Engineer: The target is a DivIVA domain-containing protein from Acidipropionibacterium: MFPFSRSNRPSRQAFPGPITVEEIRSVRFAKGGRSDYRAEQVDDFLDALIAKVAAGEPIDQMVHRPRFKLSTKFDGAYLADDVDAFIDSLQGRPVAPRQN

The starting antibody Fv, numbered sequentially along each chain, is: VH: QVQLVESGGGVVRPGRSLRLSCAASGFTFSRYEMNWVRQAPGKGLEWVAYIRRGGGVTYYRDSVKGRFTISRDDSKNTLYLQMNSLRTEDTAVYYCAREGRSVDDDGELYYVYDVWGLGTTVTVSS VL: DIVMTQSPLSLSVTPGEPASISCRSSQSLVDLFGDSRLDWYLQKPGHSPQLLIYLASKRFSGVPDRFSGSGSGTEYTLKISRVEAEDVGVYYCMQMYSLKDTFGQGTKLEIK

Analyst: All structures and binding effects here are inferred by computation, not measured.

Engineer: The first trial combines H:V103L and H:Y113T in the heavy chain with L:Y97L in the light. On the target, whose residues go unprefixed, H:V103 rests against L70, H:Y113 grazes R65, and L:Y97 hydrogen-bonds to Q61. What happens?

Analyst: It scores below the starting design, which remains the parent. H:L103 still meets L70, but H:T113 has no stable contact, L:L97 only brushes Q61, and H:Y111 loses its hold on P66. The lost hydrogen bonds may matter, though no single substitution can be blamed.

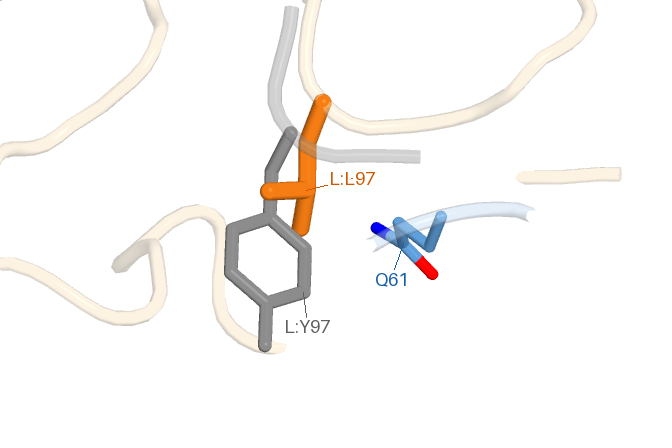
L:Y97L beside Q61, with the old side chain gray, the new one orange and target residues blue. Dashes in these pictures mark polar contacts in a single prediction; a bond that most other predictions lack is treated as absent in the text.

Engineer: H:Y111 lies against R65 and P66 and hydrogen-bonds to the P66 backbone. What about H:Y111W?

Analyst: That scores below the parent. Tryptophan covers R65, P66 and R67 but lacks the backbone bond, suggesting that a larger ring cannot replace tyrosine's hydroxyl.

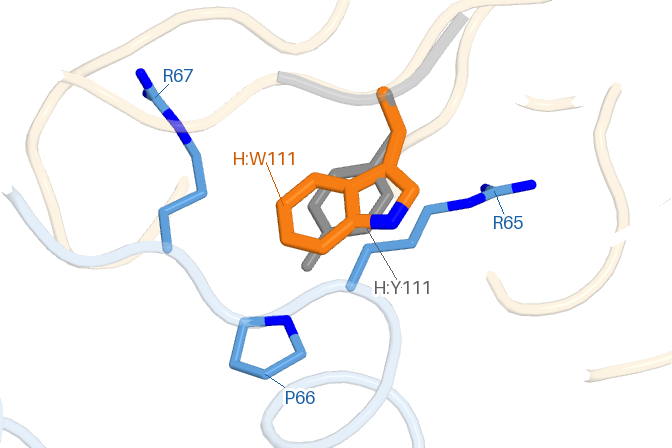
H:Y111W with target R65, P66 and R67.

Engineer: H:R101 hydrogen-bonds to target Y37 and forms a salt bridge with D84. How does H:R101E fare?

Analyst: It scores far below the parent. Glutamate finds no lasting partner, the pose shifts, and the salt bridges from H:R53 to D88 and H:E108 to R67 disappear. Reversing the charge near D84 probably turns attraction into repulsion.

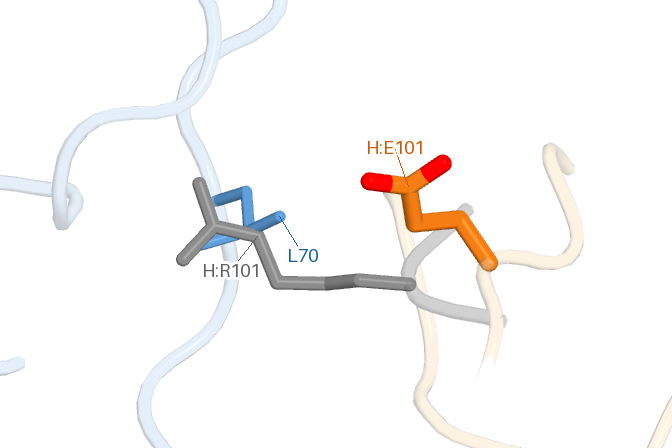
H:R101E and target L70, with the old binder overlaid on the new pose.

Engineer: H:L109 touches target Y37 and R67, and its backbone bonds to R67. What does H:L109Y do?

Analyst: It scores about level, so the parent stays. The backbone bond survives while the side-chain packing goes. New contacts elsewhere, including H:Y111 against R67, may compensate.

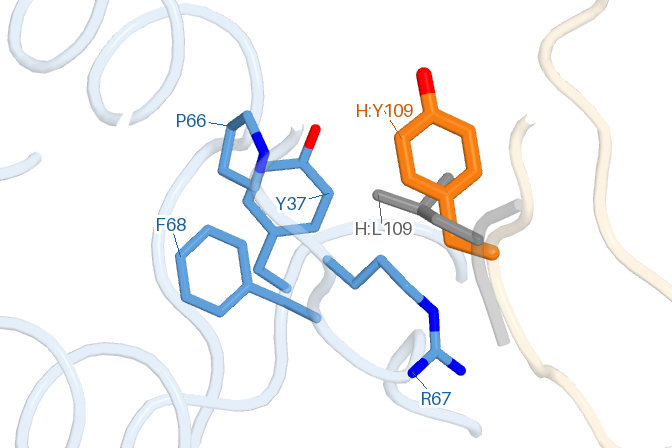
H:L109Y among target Y37, P66, R67 and F68.

Engineer: And H:V57L, where valine sits against Q91?

Analyst: This scores above the parent and is carried forward. Leucine also meets Q91, while H:R52 stops packing there and L:L32 gains contact with F45. The longer side chain may fit better, but the contacts offer no clear explanation.

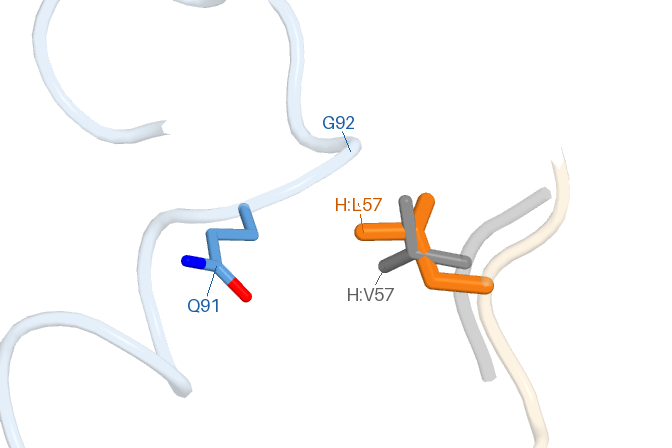
H:V57L near target Q91 and G92.

Engineer: H:G55 has no steady partner on the target. What comes of H:G55N?

Analyst: It roughly ties the parent and is not kept. Asparagine hydrogen-bonds to Q91, but H:R52 loses its bond to the D88 backbone, so the two effects may cancel.

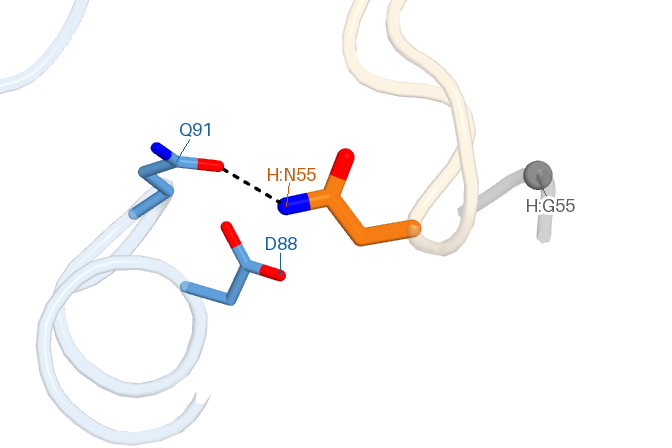
H:G55N with target D88 and Q91.

Engineer: L:R37 bonds to the R65 backbone and lies against R67, close to its like charge. How about L:R37Q?

Analyst: There is little change, and arginine stays. Glutamine only skims R67. Relief from repulsion plausibly offsets the lost bond and packing.

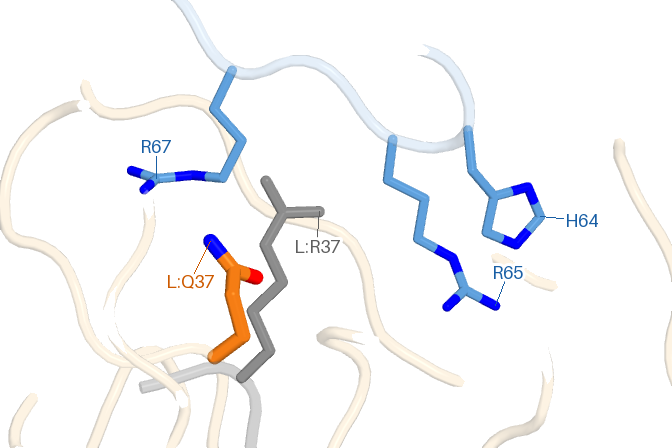
L:R37Q beside target H64, R65 and R67.

Engineer: Next come H:Y59F, H:E108R and H:Y111F together. H:Y59 touches target H64, H:E108 pairs with R67 and K69, and H:Y111 spans R65 to R67, bonding to the P66 backbone. The result?

Analyst: The trio scores below the parent. H:F59 keeps its contact. H:R108 bonds to Q41 and the R67 backbone but gives up the salt bridges and puts positive charge near K69, while H:F111 retains only R65. Either could hurt, and this trial cannot separate them.

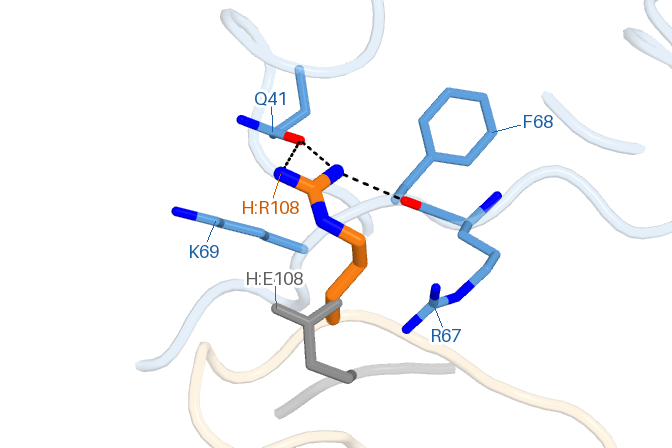
H:E108R with target Q41, R67, F68 and K69.

Engineer: What if H:Y111V alone replaces that tyrosine along R65, P66 and R67?

Analyst: The design scores far below the parent. Valine hardly reaches R65, H:R101 and H:L109 lose target Y37, and L:M96 loses its backbone bond to R65. The tyrosine seems to support neighboring contacts as well as its own.

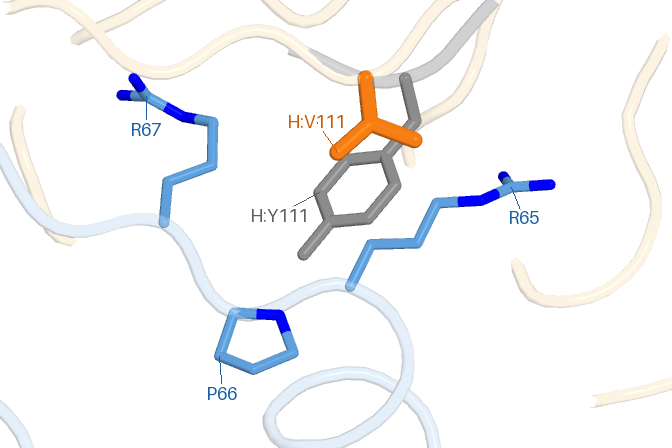
H:Y111V facing target R65, P66 and R67.

Engineer: Another trial joins H:Y111M, L:L32Y and L:R37Y. The tyrosine covers that same stretch, L:L32 touches F45, and L:R37 meets R67 and the R65 backbone. How does it do?

Analyst: It scores far below the parent. No reliable pose emerges, so there are no new contacts to interpret. Losing H:Y111 is a reasonable suspect given the earlier trials, but the other substitutions may contribute.

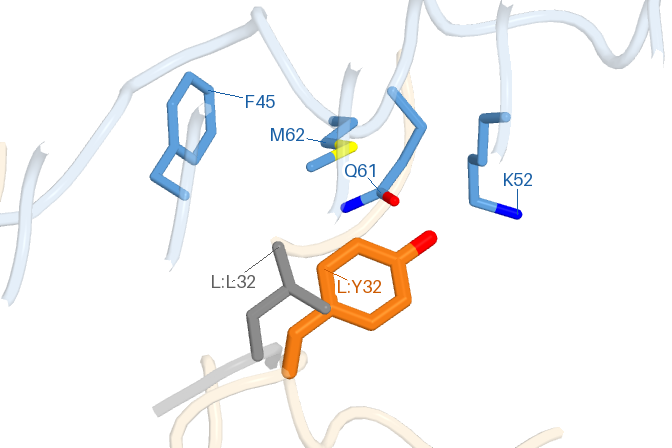
L:L32Y overlaid on the earlier design's pose, with target F45, K52, Q61 and M62.

Engineer: H:R52 hydrogen-bonds to Q91 and the D88 backbone. What follows from H:R52Y?

Analyst: It scores on a par with the parent, which is retained. Tyrosine bonds to D88 and leans on Q91, apparently a comparable way to engage the same residues.

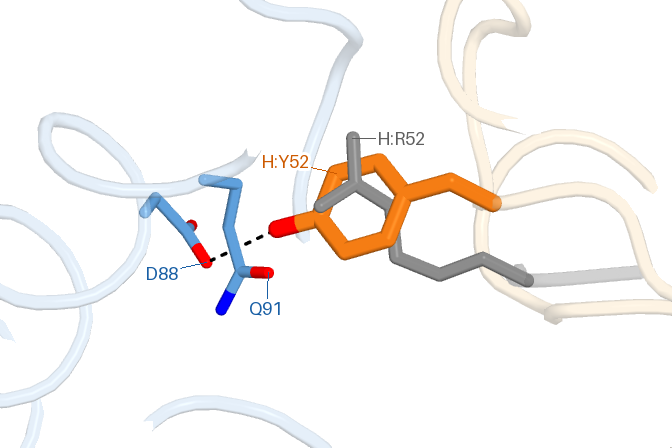
H:R52Y beside target D88 and Q91.

Engineer: Now take H:R52H, L:F33Y and L:S98T. H:R52 holds D88 and Q91, L:F33 touches R67 and F68, and L:S98 grazes target Q61, H64 and R65. Where does that land?

Analyst: Below the parent. H:H52 bonds to D88, L:Y33 bonds to the R67 backbone, and L:T98 meets Q61. However, the first two let go of Q91 and F68 respectively, and L:Y97 no longer packs against Q61. Those losses may outweigh the gains, with no one substitution isolated.

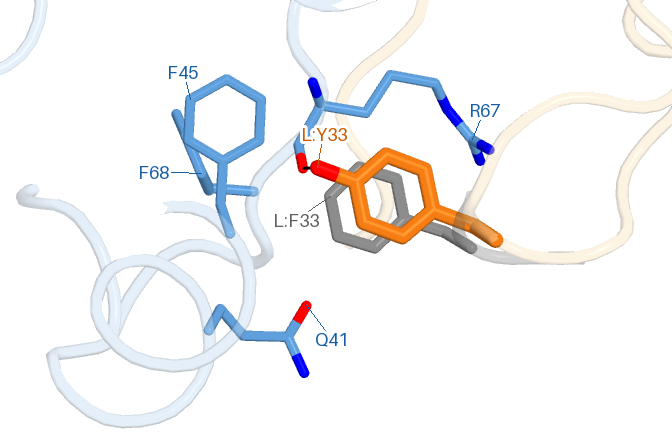
L:F33Y among target Q41, F45, R67 and F68.

Engineer: What about L:S98G, removing that serine's side chain where it skims Q61, H64 and R65?

Analyst: Glycine scores above the parent, and this design takes its place. The contacts stay just as faint and do not explain the gain. Glycine might let the loop adopt a more comfortable backbone shape.

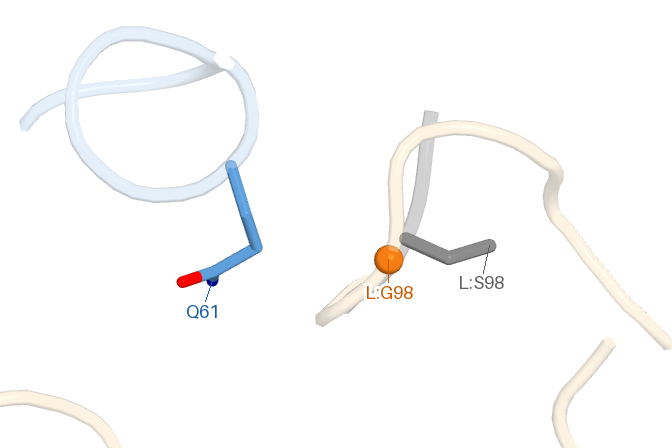
L:S98G near target Q61.

Engineer: Then come H:E108K, H:L109V and L:G98S. H:E108 forms salt bridges with R67 and K69, the H:L109 backbone bonds to R67, and L:G98 has only those faint contacts. What is predicted?

Analyst: Together they score below the parent. H:K108 has no stable partner, H:V109 touches R67 without the backbone bond, and H:R101 loses D84. Lysine probably suits this basic patch poorly, but restoring serine also undoes an earlier gain.

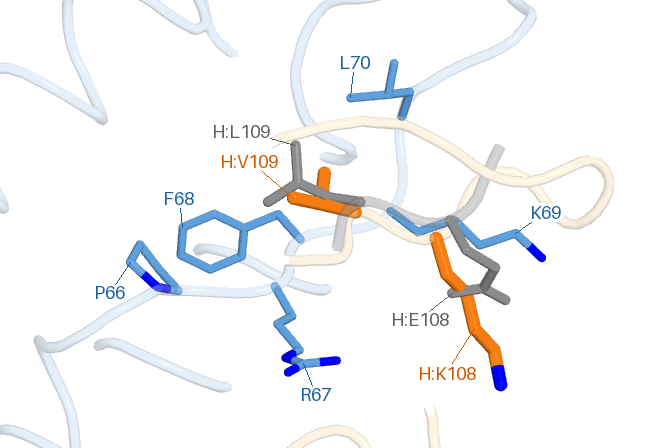
H:L109V and H:E108K along target P66 through L70.

Engineer: H:G55 still lacks a steady contact. How does H:G55N fare in the current parent?

Analyst: It again scores about even and is left out. The same exchange appears, with a bond to Q91 gained and the H:R52 bond to the D88 backbone lost.

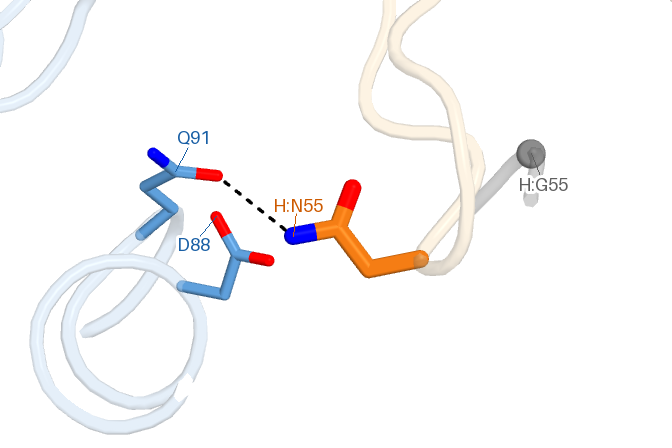
H:G55N with target D88 and Q91, the old binder overlaid on the new pose.

Engineer: Consider H:G107L, H:L109Q and L:R37Y. H:G107 brushes K69 and L70, the H:L109 backbone bonds to R67, and L:R37 bonds to the R65 backbone while lying against R67. What happens?

Analyst: The combination scores above the parent and is kept. H:L107 packs against K69 and L70, with a backbone-to-backbone bond to L70. H:Q109 keeps the R67 bond, adds bonds to target Y37 and the F68 backbone, and nestles against all three and L70. L:Y37 preserves arginine's contacts without its charge. Each could help, though their shares are unknown.

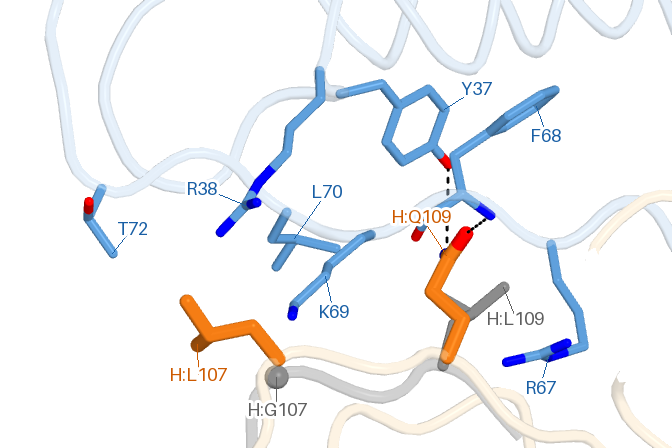
H:L109Q and H:G107L with target Y37, R67, F68, K69 and L70.

Engineer: Which design is best overall?

Analyst: That one, carrying H:V57L, H:G107L, H:L109Q, L:R37Y and L:S98G. It scores far above the start and has a confidently predicted interface: VH: QVQLVESGGGVVRPGRSLRLSCAASGFTFSRYEMNWVRQAPGKGLEWVAYIRRGGGLTYYRDSVKGRFTISRDDSKNTLYLQMNSLRTEDTAVYYCAREGRSVDDDLEQYYVYDVWGLGTTVTVSS VL: DIVMTQSPLSLSVTPGEPASISCRSSQSLVDLFGDSYLDWYLQKPGHSPQLLIYLASKRFSGVPDRFSGSGSGTEYTLKISRVEAEDVGVYYCMQMYGLKDTFGQGTKLEIK

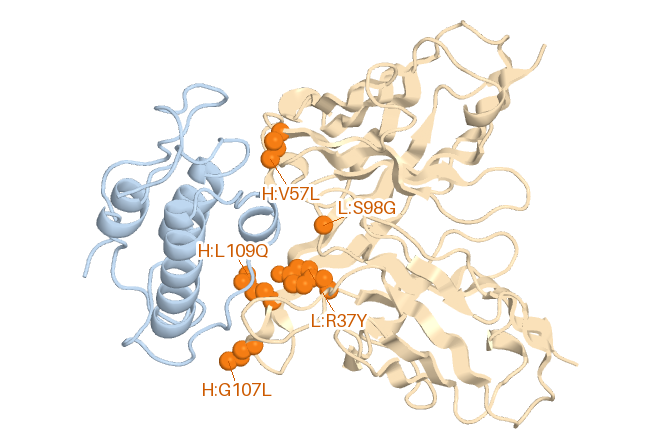
The whole final complex, with the target pale blue, the binder pale orange and side chains that differ from the start as orange spheres.

Engineer: What does this target want from a binder?

Analyst: The predictions favor a close fit around its basic loop, R65 to L70. Acidic side chains meet the arginines: H:E99 and L:D101 at R65, and H:E108, L:D31 and L:D35 at R67. H:Y111 supplies both a ring and a bond to the P66 backbone. Hydrophobic H:L107, polar H:Q109 and neutral, aromatic L:Y37 are favored as a set.

The target's acidic D84 and D88 take the opposite charge, from H:R101 and H:R53. H:Y50 and H:Y59 provide aromatic packing against target H64, while H:L57 and L:G98 each improve predicted binding for less obvious reasons.

The predictions argue against replacing H:Y111 or making H:R101 acidic and, from combined substitutions only, against making H:E108 basic. They also give little reward for a new hydrogen bond that costs an existing one.